The target was a bacterial phosphoesterase. Its binding site was made up of several loops with neighboring helices and a short stretch of strand, and it mixed hydrophobic side chains with polar and charged ones.

Target sequence: MKIGIISDIHSNYEALKSVVNDSASKVDGYICLGDILGYGPEPNETIKLLSQVNLIGVVLGNHDIAILNGDYSKFRTEHGIFAIKWTADHLSDASMNFLIKIKQKNIFSDFKFEIYHGGIEDVYWQYIFPSSPEKELERIYNKCIYNLLFIGHSHLQFSFKYKKLHIVNPGSVGQPRNGLPDAQYAIFDTEGRSIEFCRTSYDIKKTAEKIQYEGLDKFLAKRLFLGI

Starting sequence of the 85-residue minibinder: SEYRRRAIREAKKVARVIEKLHKEVHGRKVKGEVHYNPSQNPKEPDKIMIAFEDEYGEWFARIYPASFDSKEVIKEIRRHYAASA

Predicted structure:
């Protein structure tokens, strides 16, 4: 089966819609690595669309859990904190119920992989990069059950190996940070165990205008055009 | 090796251009740090990452094959920042 791996959607409905349209004929279902919410201007539309796809698995990200817990103390930027609080104030009852009902799943024994939003040592806040210190990668390697690990959080699309462990980030659907503004995702083929990195354009201007209309920080709109 | 040293020099040129343009166009200071990532697979190229952090704690990065040409990348970056102004 082919699985769409999506992450860091960040309430960007136009980007998620483009990813779903681009992947509809290519995948049998999706795994979401979290940060469904935060930053972006269309949280309810995003959740509605996500609820309509075949979700094989989902985990929450640091923005999602902050909204559920009402605890923003680990966030550093004023524009990010404002956007999270704005999101919490604008969630419909249906959207909040969707989040509350998520049963997170990290281990997929049938497919022999694991997922975390950040990483196995801190599922909401760990950052893992190809440049991560070897001692940190060794700890991650020793804690993982399987040899395939999907993670998000950094909004960078990459893969690398540390010993037998293959670490994969599909990139960000809604807020790429690699200098490319297209929505980013990956496709995992369970039969061949291959990973394809994908990108699709979306109506960035429409999203950016909605950000400004809703009174969110202008940087949140401008950054989308740069992929930062 | 000279290959690694060349890649780092090329990446530092890109970092300086982004630092300048980001401040000029968006009014935000960013500091670029270069990380060389050797490939453990002989069929895959070494990579180089330039990580940028701004004064508010937001960050982004660029990842290139180690053989990249900074002149071509800088041309694209200039067009990209001009279009976003």

All structures here were computed, not measured, so every effect on binding is a prediction. Each round edited the binder, starting from the best design so far, and was judged against that design.

## Round 1: E58→L

Binder E58, on strand 3, formed salt bridges with target R177 and R223 and hydrogen bonds with target Y39, T77 and H79. Replacing it with leucine was predicted to destabilize the complex severely, and the variant could not be placed reliably. Leucine has neither charge nor hydrogen-bonding groups on its side chain, so it probably left this polar pocket unsatisfied.

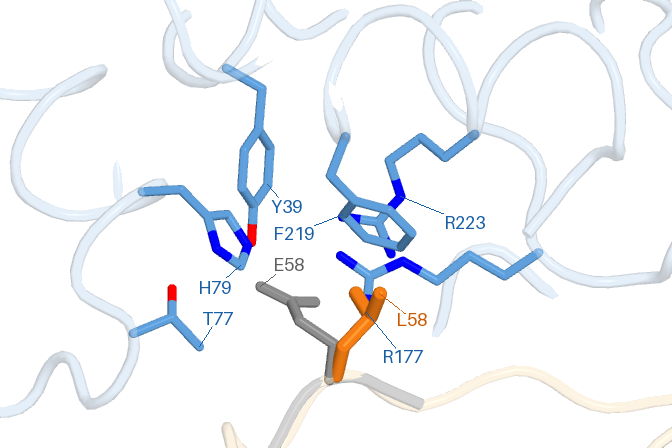
E58→L overlaid on the earlier pose, with the old side chain in gray, the new one in orange, and target residues including Y39, R177 and R223 in blue. Each close-up shows one of several predicted models, with close polar atoms joined by dashes; a bond that most other predictions lack is treated as absent in the text.

## Round 2: N37→G + R62→E

Binder N37, on strand 1, rested against target P130, and binder R62, on strand 3, against target G179. Together the edits were predicted to destabilize the complex greatly. No dependable binding arrangement emerged. Glycine may have loosened the strand, and glutamate both shortened the side chain and reversed its charge, but this round could not separate the effects.

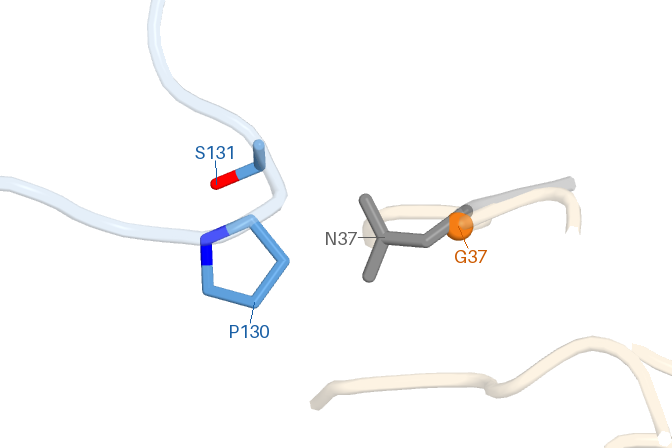
N37→G superimposed on the earlier pose, beside target P130 and S131.

## Round 3: Y81→F

This edit removed the hydroxyl from binder Y81, a helix 2 residue in contact with target L226. It was predicted to destabilize the complex, and the binder's placement became uncertain. Phenylalanine should also suit a leucine neighbor, so that contact did not explain the loss.

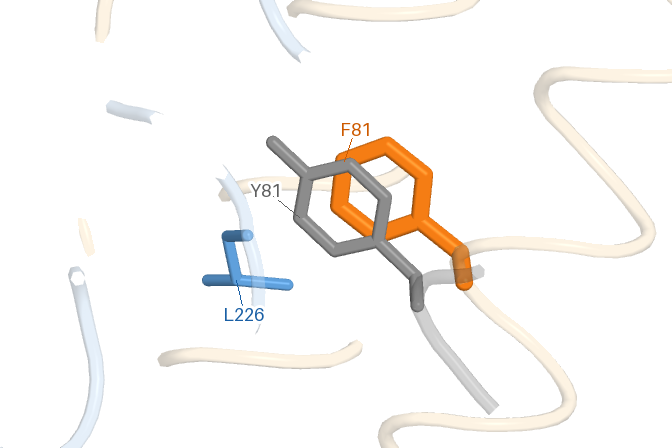
Y81→F next to target L226.

## Round 4: F60→L

On strand 3, binder F60 lay against target R177 and I228. Leucine in its place was predicted to destabilize the complex strongly, leaving no trustworthy model of the interface. Hydrophobicity alone was apparently insufficient: a broad, flat ring can cover an arginine side chain in a way that a smaller, branched one cannot.

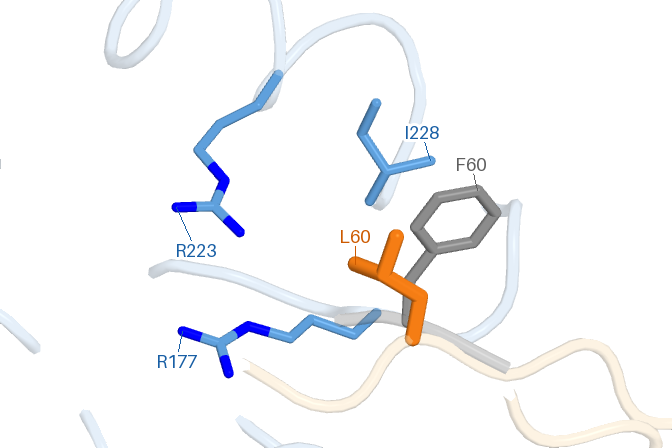
F60→L with target R177, R223 and I228.

## Round 5: A51→L + S84→V

Binder A51, on strand 2, had no consistent contact with the target, while binder S84, on helix 2, touched target L226. The pair was predicted to stabilize the complex, and both edits were carried forward.

V84 reached target F225 as well as L226, L51 still lacked a lasting target partner, and binder W59 gained a hydrogen bond to target Y127. Valine plausibly suited the hydrophobic patch better than serine, and leucine may have firmed up the binder itself. Neither edit was tested alone.

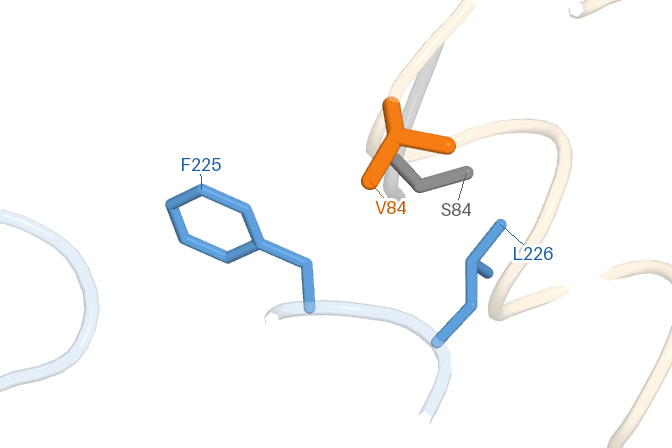
S84→V beside target F225 and L226.

## Round 6: A61→Y

Binder A61, on strand 3, touched target L156 and shared a backbone hydrogen bond with target R177. Tyrosine here was predicted to destabilize the complex by a wide margin.

Y61 kept both interactions, touched target N178 and hydrogen-bonded to the backbone of target Q157. Elsewhere, binder N37 and M49 lost contact with target P130 and F129, respectively, and binder W59 lost its hydrogen bond to target Y127. The bulky ring may have made its local contacts at the expense of the wider fit.

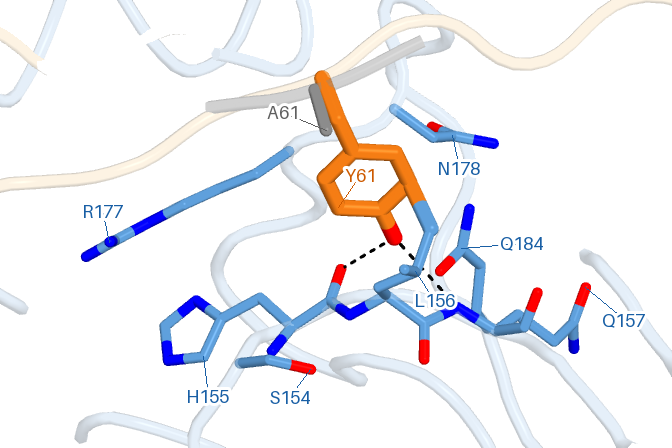
A61→Y among target residues including L156, Q157, R177 and N178.

## Round 7: E58→L + A61→R

In the best design so far, binder E58 touched target T77 and paired with target R177 and R223, while binder A61 met target L156 and the R177 backbone. The combination was predicted to destabilize the complex heavily, and its geometry was unresolved. E58→L had already been costly alone, so the share due to a large, positive residue near target R177 remained unknown.

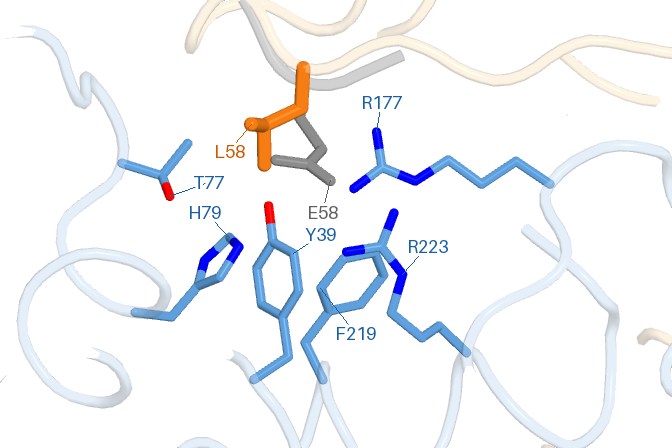
E58→L laid onto the earlier pose, near target Y39, T77, R177 and R223.

## Round 8: F60→M

Methionine replaced the binder ring that lay against target R177 and I228. The prediction was a much less stable complex.

M60 held on to I228 but not R177, and binder E58 also lost its salt bridge to that arginine. New contacts from binder H22 to target I228 and binder L51 to target F129 did not compensate. Together with the leucine result, this suggested that the aromatic ring helped to position R177.

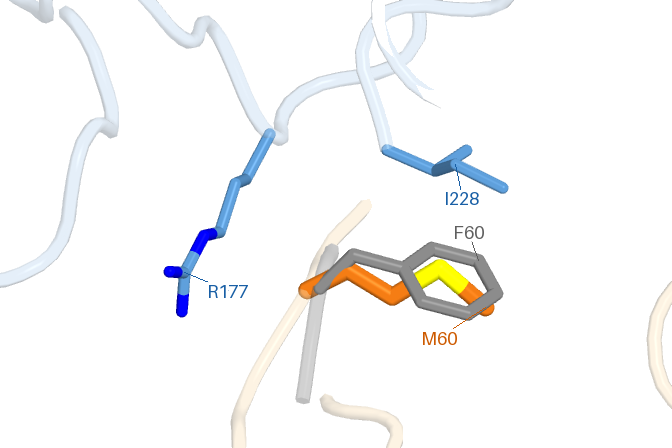
F60→M with target R177 and I228.

## Round 9: R62→E

Binder R62, which leaned on target G179, was now edited alone. The charge reversal was predicted to destabilize the complex.

E62 only grazed target N178, G179 and I228. Binder R28 gained a salt bridge to target D217 and binder Q40 engaged target K161, but binder H26 and N37 lost target L226 and P130, respectively. Glutamate probably fitted the G179 loop less closely than the longer arginine.

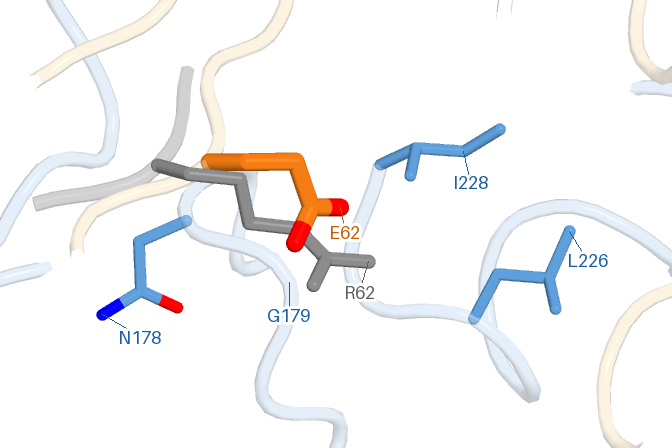
R62→E near target N178, G179, L226 and I228.

## Round 10: E58→K

Lysine replaced the binder glutamate that touched target T77 and bridged target R177 and R223. This was predicted to destabilize the complex sharply, and modeling gave no credible bound position. As with leucine, the arginines lost their negative partner, and here charge repulsion probably added to the cost.

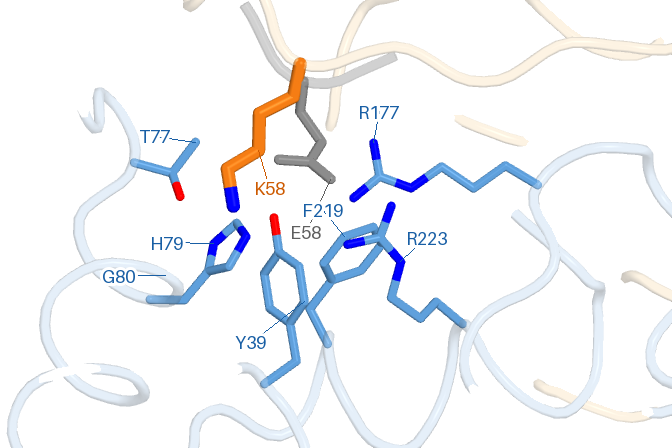
E58→K overlaid on the earlier pose, with target residues including Y39, H79, R177 and R223.

## Round 11: W59→Y

On strand 3, binder W59 contacted target Y127, F129, S154 and L156, with a hydrogen bond to Y127 and another from its backbone to target R177. Tyrosine was predicted to stabilize the complex and became part of the best design so far.

Y59 kept the backbone bond and the packing against Y127 and F129. Binder R28 gained a salt bridge to target D217, binder Q40 bonded to the backbone of target K161, and binder L51 took over from M49 against target F129. Binder H26 and N37 lost target L226 and P130, respectively. The smaller ring may have let the binder settle differently, although several of these shifts had also accompanied the loss in round 9.

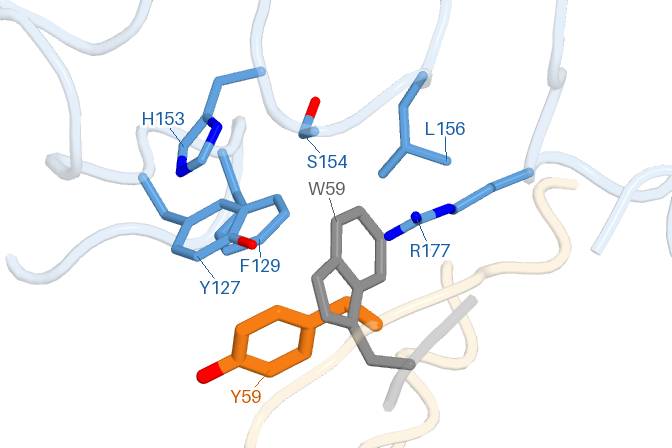
W59→Y among target residues including Y127, F129, L156 and R177.

## Round 12: R62→T

Binder R62 still lay against target G179 when it was shortened to threonine. A large destabilization of the complex was predicted. T62 merely brushed target N178, and a regained salt bridge from binder E58 to target R177 did not offset the change. Like glutamate, threonine lacked arginine's reach and positive charge, either of which may have mattered.

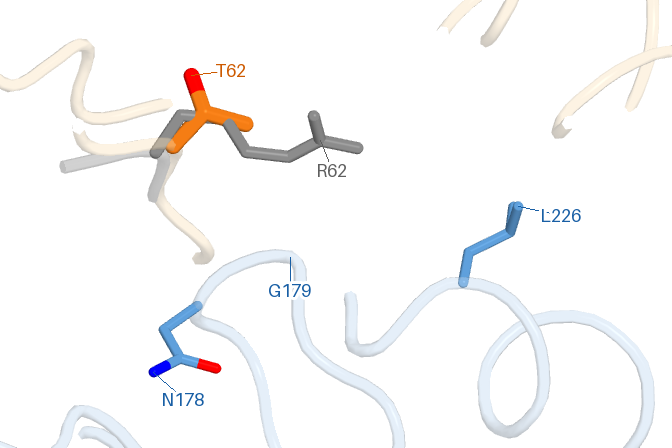
R62→T near target N178, G179 and L226.

## Round 13: R28→H + A61→H

Binder R28, in a loop, hydrogen-bonded to target H79, paired with target D217 and touched target F219. Binder A61 sat against target L156 and the R177 backbone. The two histidines were predicted to destabilize the complex severely, with no reliable docking arrangement. Crowding at position 61 would fit the earlier tyrosine result, but neither histidine was tested separately.

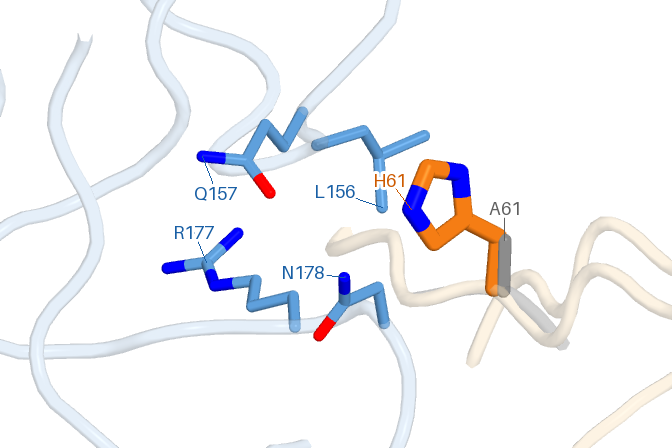
A61→H superimposed on the earlier pose, beside target L156, Q157, R177 and N178.

## Round 14: E58→H

At this stage binder E58 hydrogen-bonded to target Y39, touched target T77 and formed a salt bridge with target R223. Histidine was predicted to destabilize the complex greatly.

Only the T77 contact survived, and binder R28 lost its salt bridge to target D217. With leucine, lysine and histidine all disfavored, the pocket appeared to need a negative charge, not just polarity.

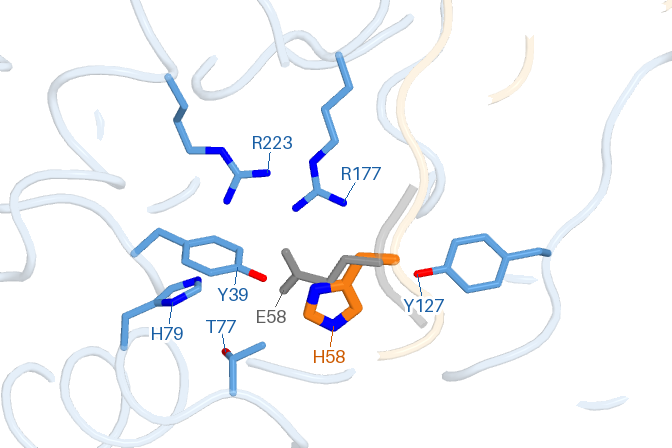
E58→H with target residues including Y39, T77, R177 and R223.

## Round 15: H80→K

Binder H80, on helix 2, made only glancing contact with target L226. The change to lysine was predicted to stabilize the complex and was kept. K80 skimmed target G179, P181 and L226, contacts too faint to explain the gain. Lysine's greater tendency to form helices may have contributed.

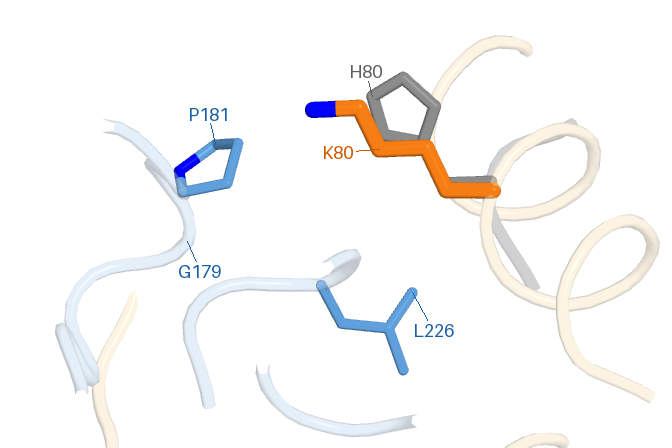
H80→K near target G179, P181 and L226.

## Round 16: H26→F

On helix 1, binder H26 rested against target F219 and K222. Phenylalanine, predicted to stabilize the complex, was carried forward. F26 retained both contacts and extended to target L226 and I228. A larger, nonpolar ring probably matched this mostly hydrophobic surface better than histidine did.

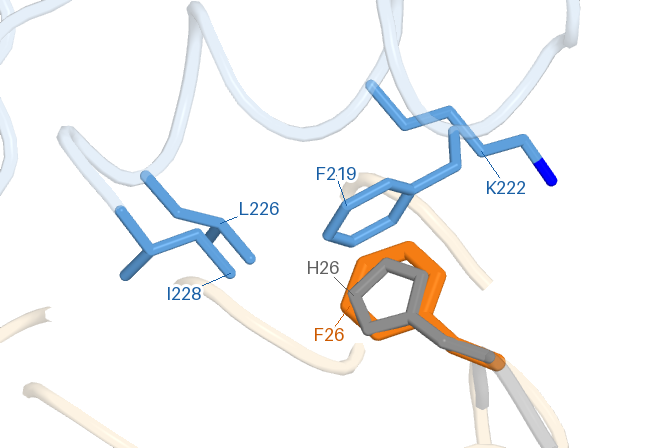
H26→F with target F219, K222, L226 and I228.

## Round 17: H35→Y

Binder H35, on strand 1, touched target S131. Tyrosine left the predicted stability of the complex about the same, so histidine stayed. Y35 met the same serine, and its extra size apparently found nothing more to engage.

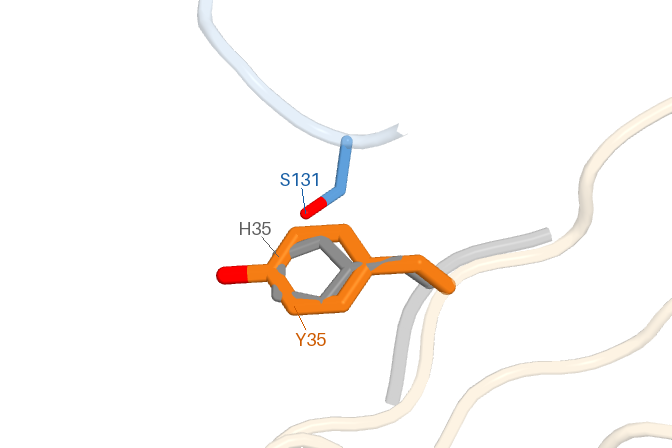
H35→Y beside target S131.

## Round 18: R28→I

Isoleucine replaced binder R28, which had polar bonds to target H79 and D217 and lay against target F219. The edit was predicted to have little effect on the stability of the complex and was not kept.

I28 retained only the F219 contact, while binder H22 and Y56 lost target F219 and R76, respectively. Nonpolar contact with F219 may have counted for more here than the arginine's polar bonds, which must compete with water.

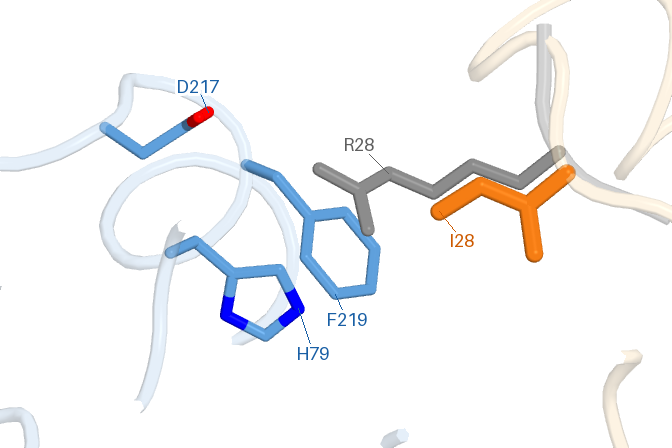
R28→I with target H79, D217 and F219.

## The resulting design

The best design overall came from round 16 and carried H26→F + A51→L + W59→Y + H80→K + S84→V. It was predicted to form a far more stable complex than the starting design, and its interface was modeled with confidence.

Final sequence: SEYRRRAIREAKKVARVIEKLHKEVFGRKVKGEVHYNPSQNPKEPDKIMILFEDEYGEYFARIYPASFDSKEVIKEIRRKYAAVA

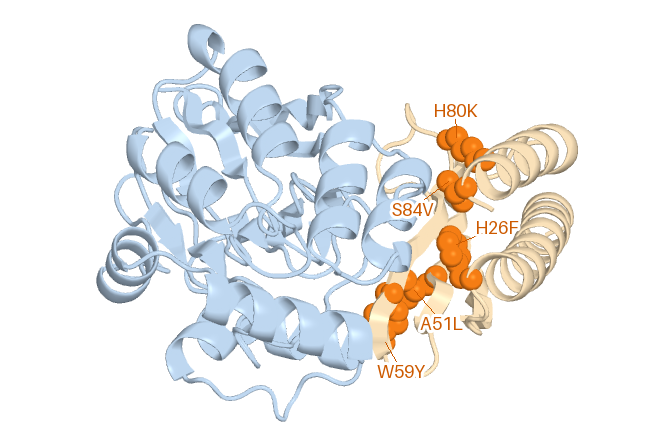
The whole final complex, with the target in pale blue, the binder in pale orange and the side chains that differ from the start as orange spheres.

The predictions placed the heart of the interface on binder strand 3. They favored glutamate at 58 facing target Y39 and R223, tyrosine over tryptophan at 59 against target Y127 and F129, and phenylalanine at 60 against target R177 and I228. They also favored a small alanine at 61, where the two backbones met, and a long arginine at 62 beside target G179.

Around target F219, F225, L226 and I228, the predictions favored largely hydrophobic cover from the binder's helices: phenylalanine at 26, tyrosine with its hydroxyl at 81, and valine at 84, the last tested only alongside leucine at 51. Lysine was preferred to histidine at binder position 80, while 28 tolerated isoleucine and 35 tolerated tyrosine. The edits to avoid were those that removed the negative charge at 58 or the ring at 60, added bulk at 61, or shortened the arginine at 62, even when new contacts appeared elsewhere.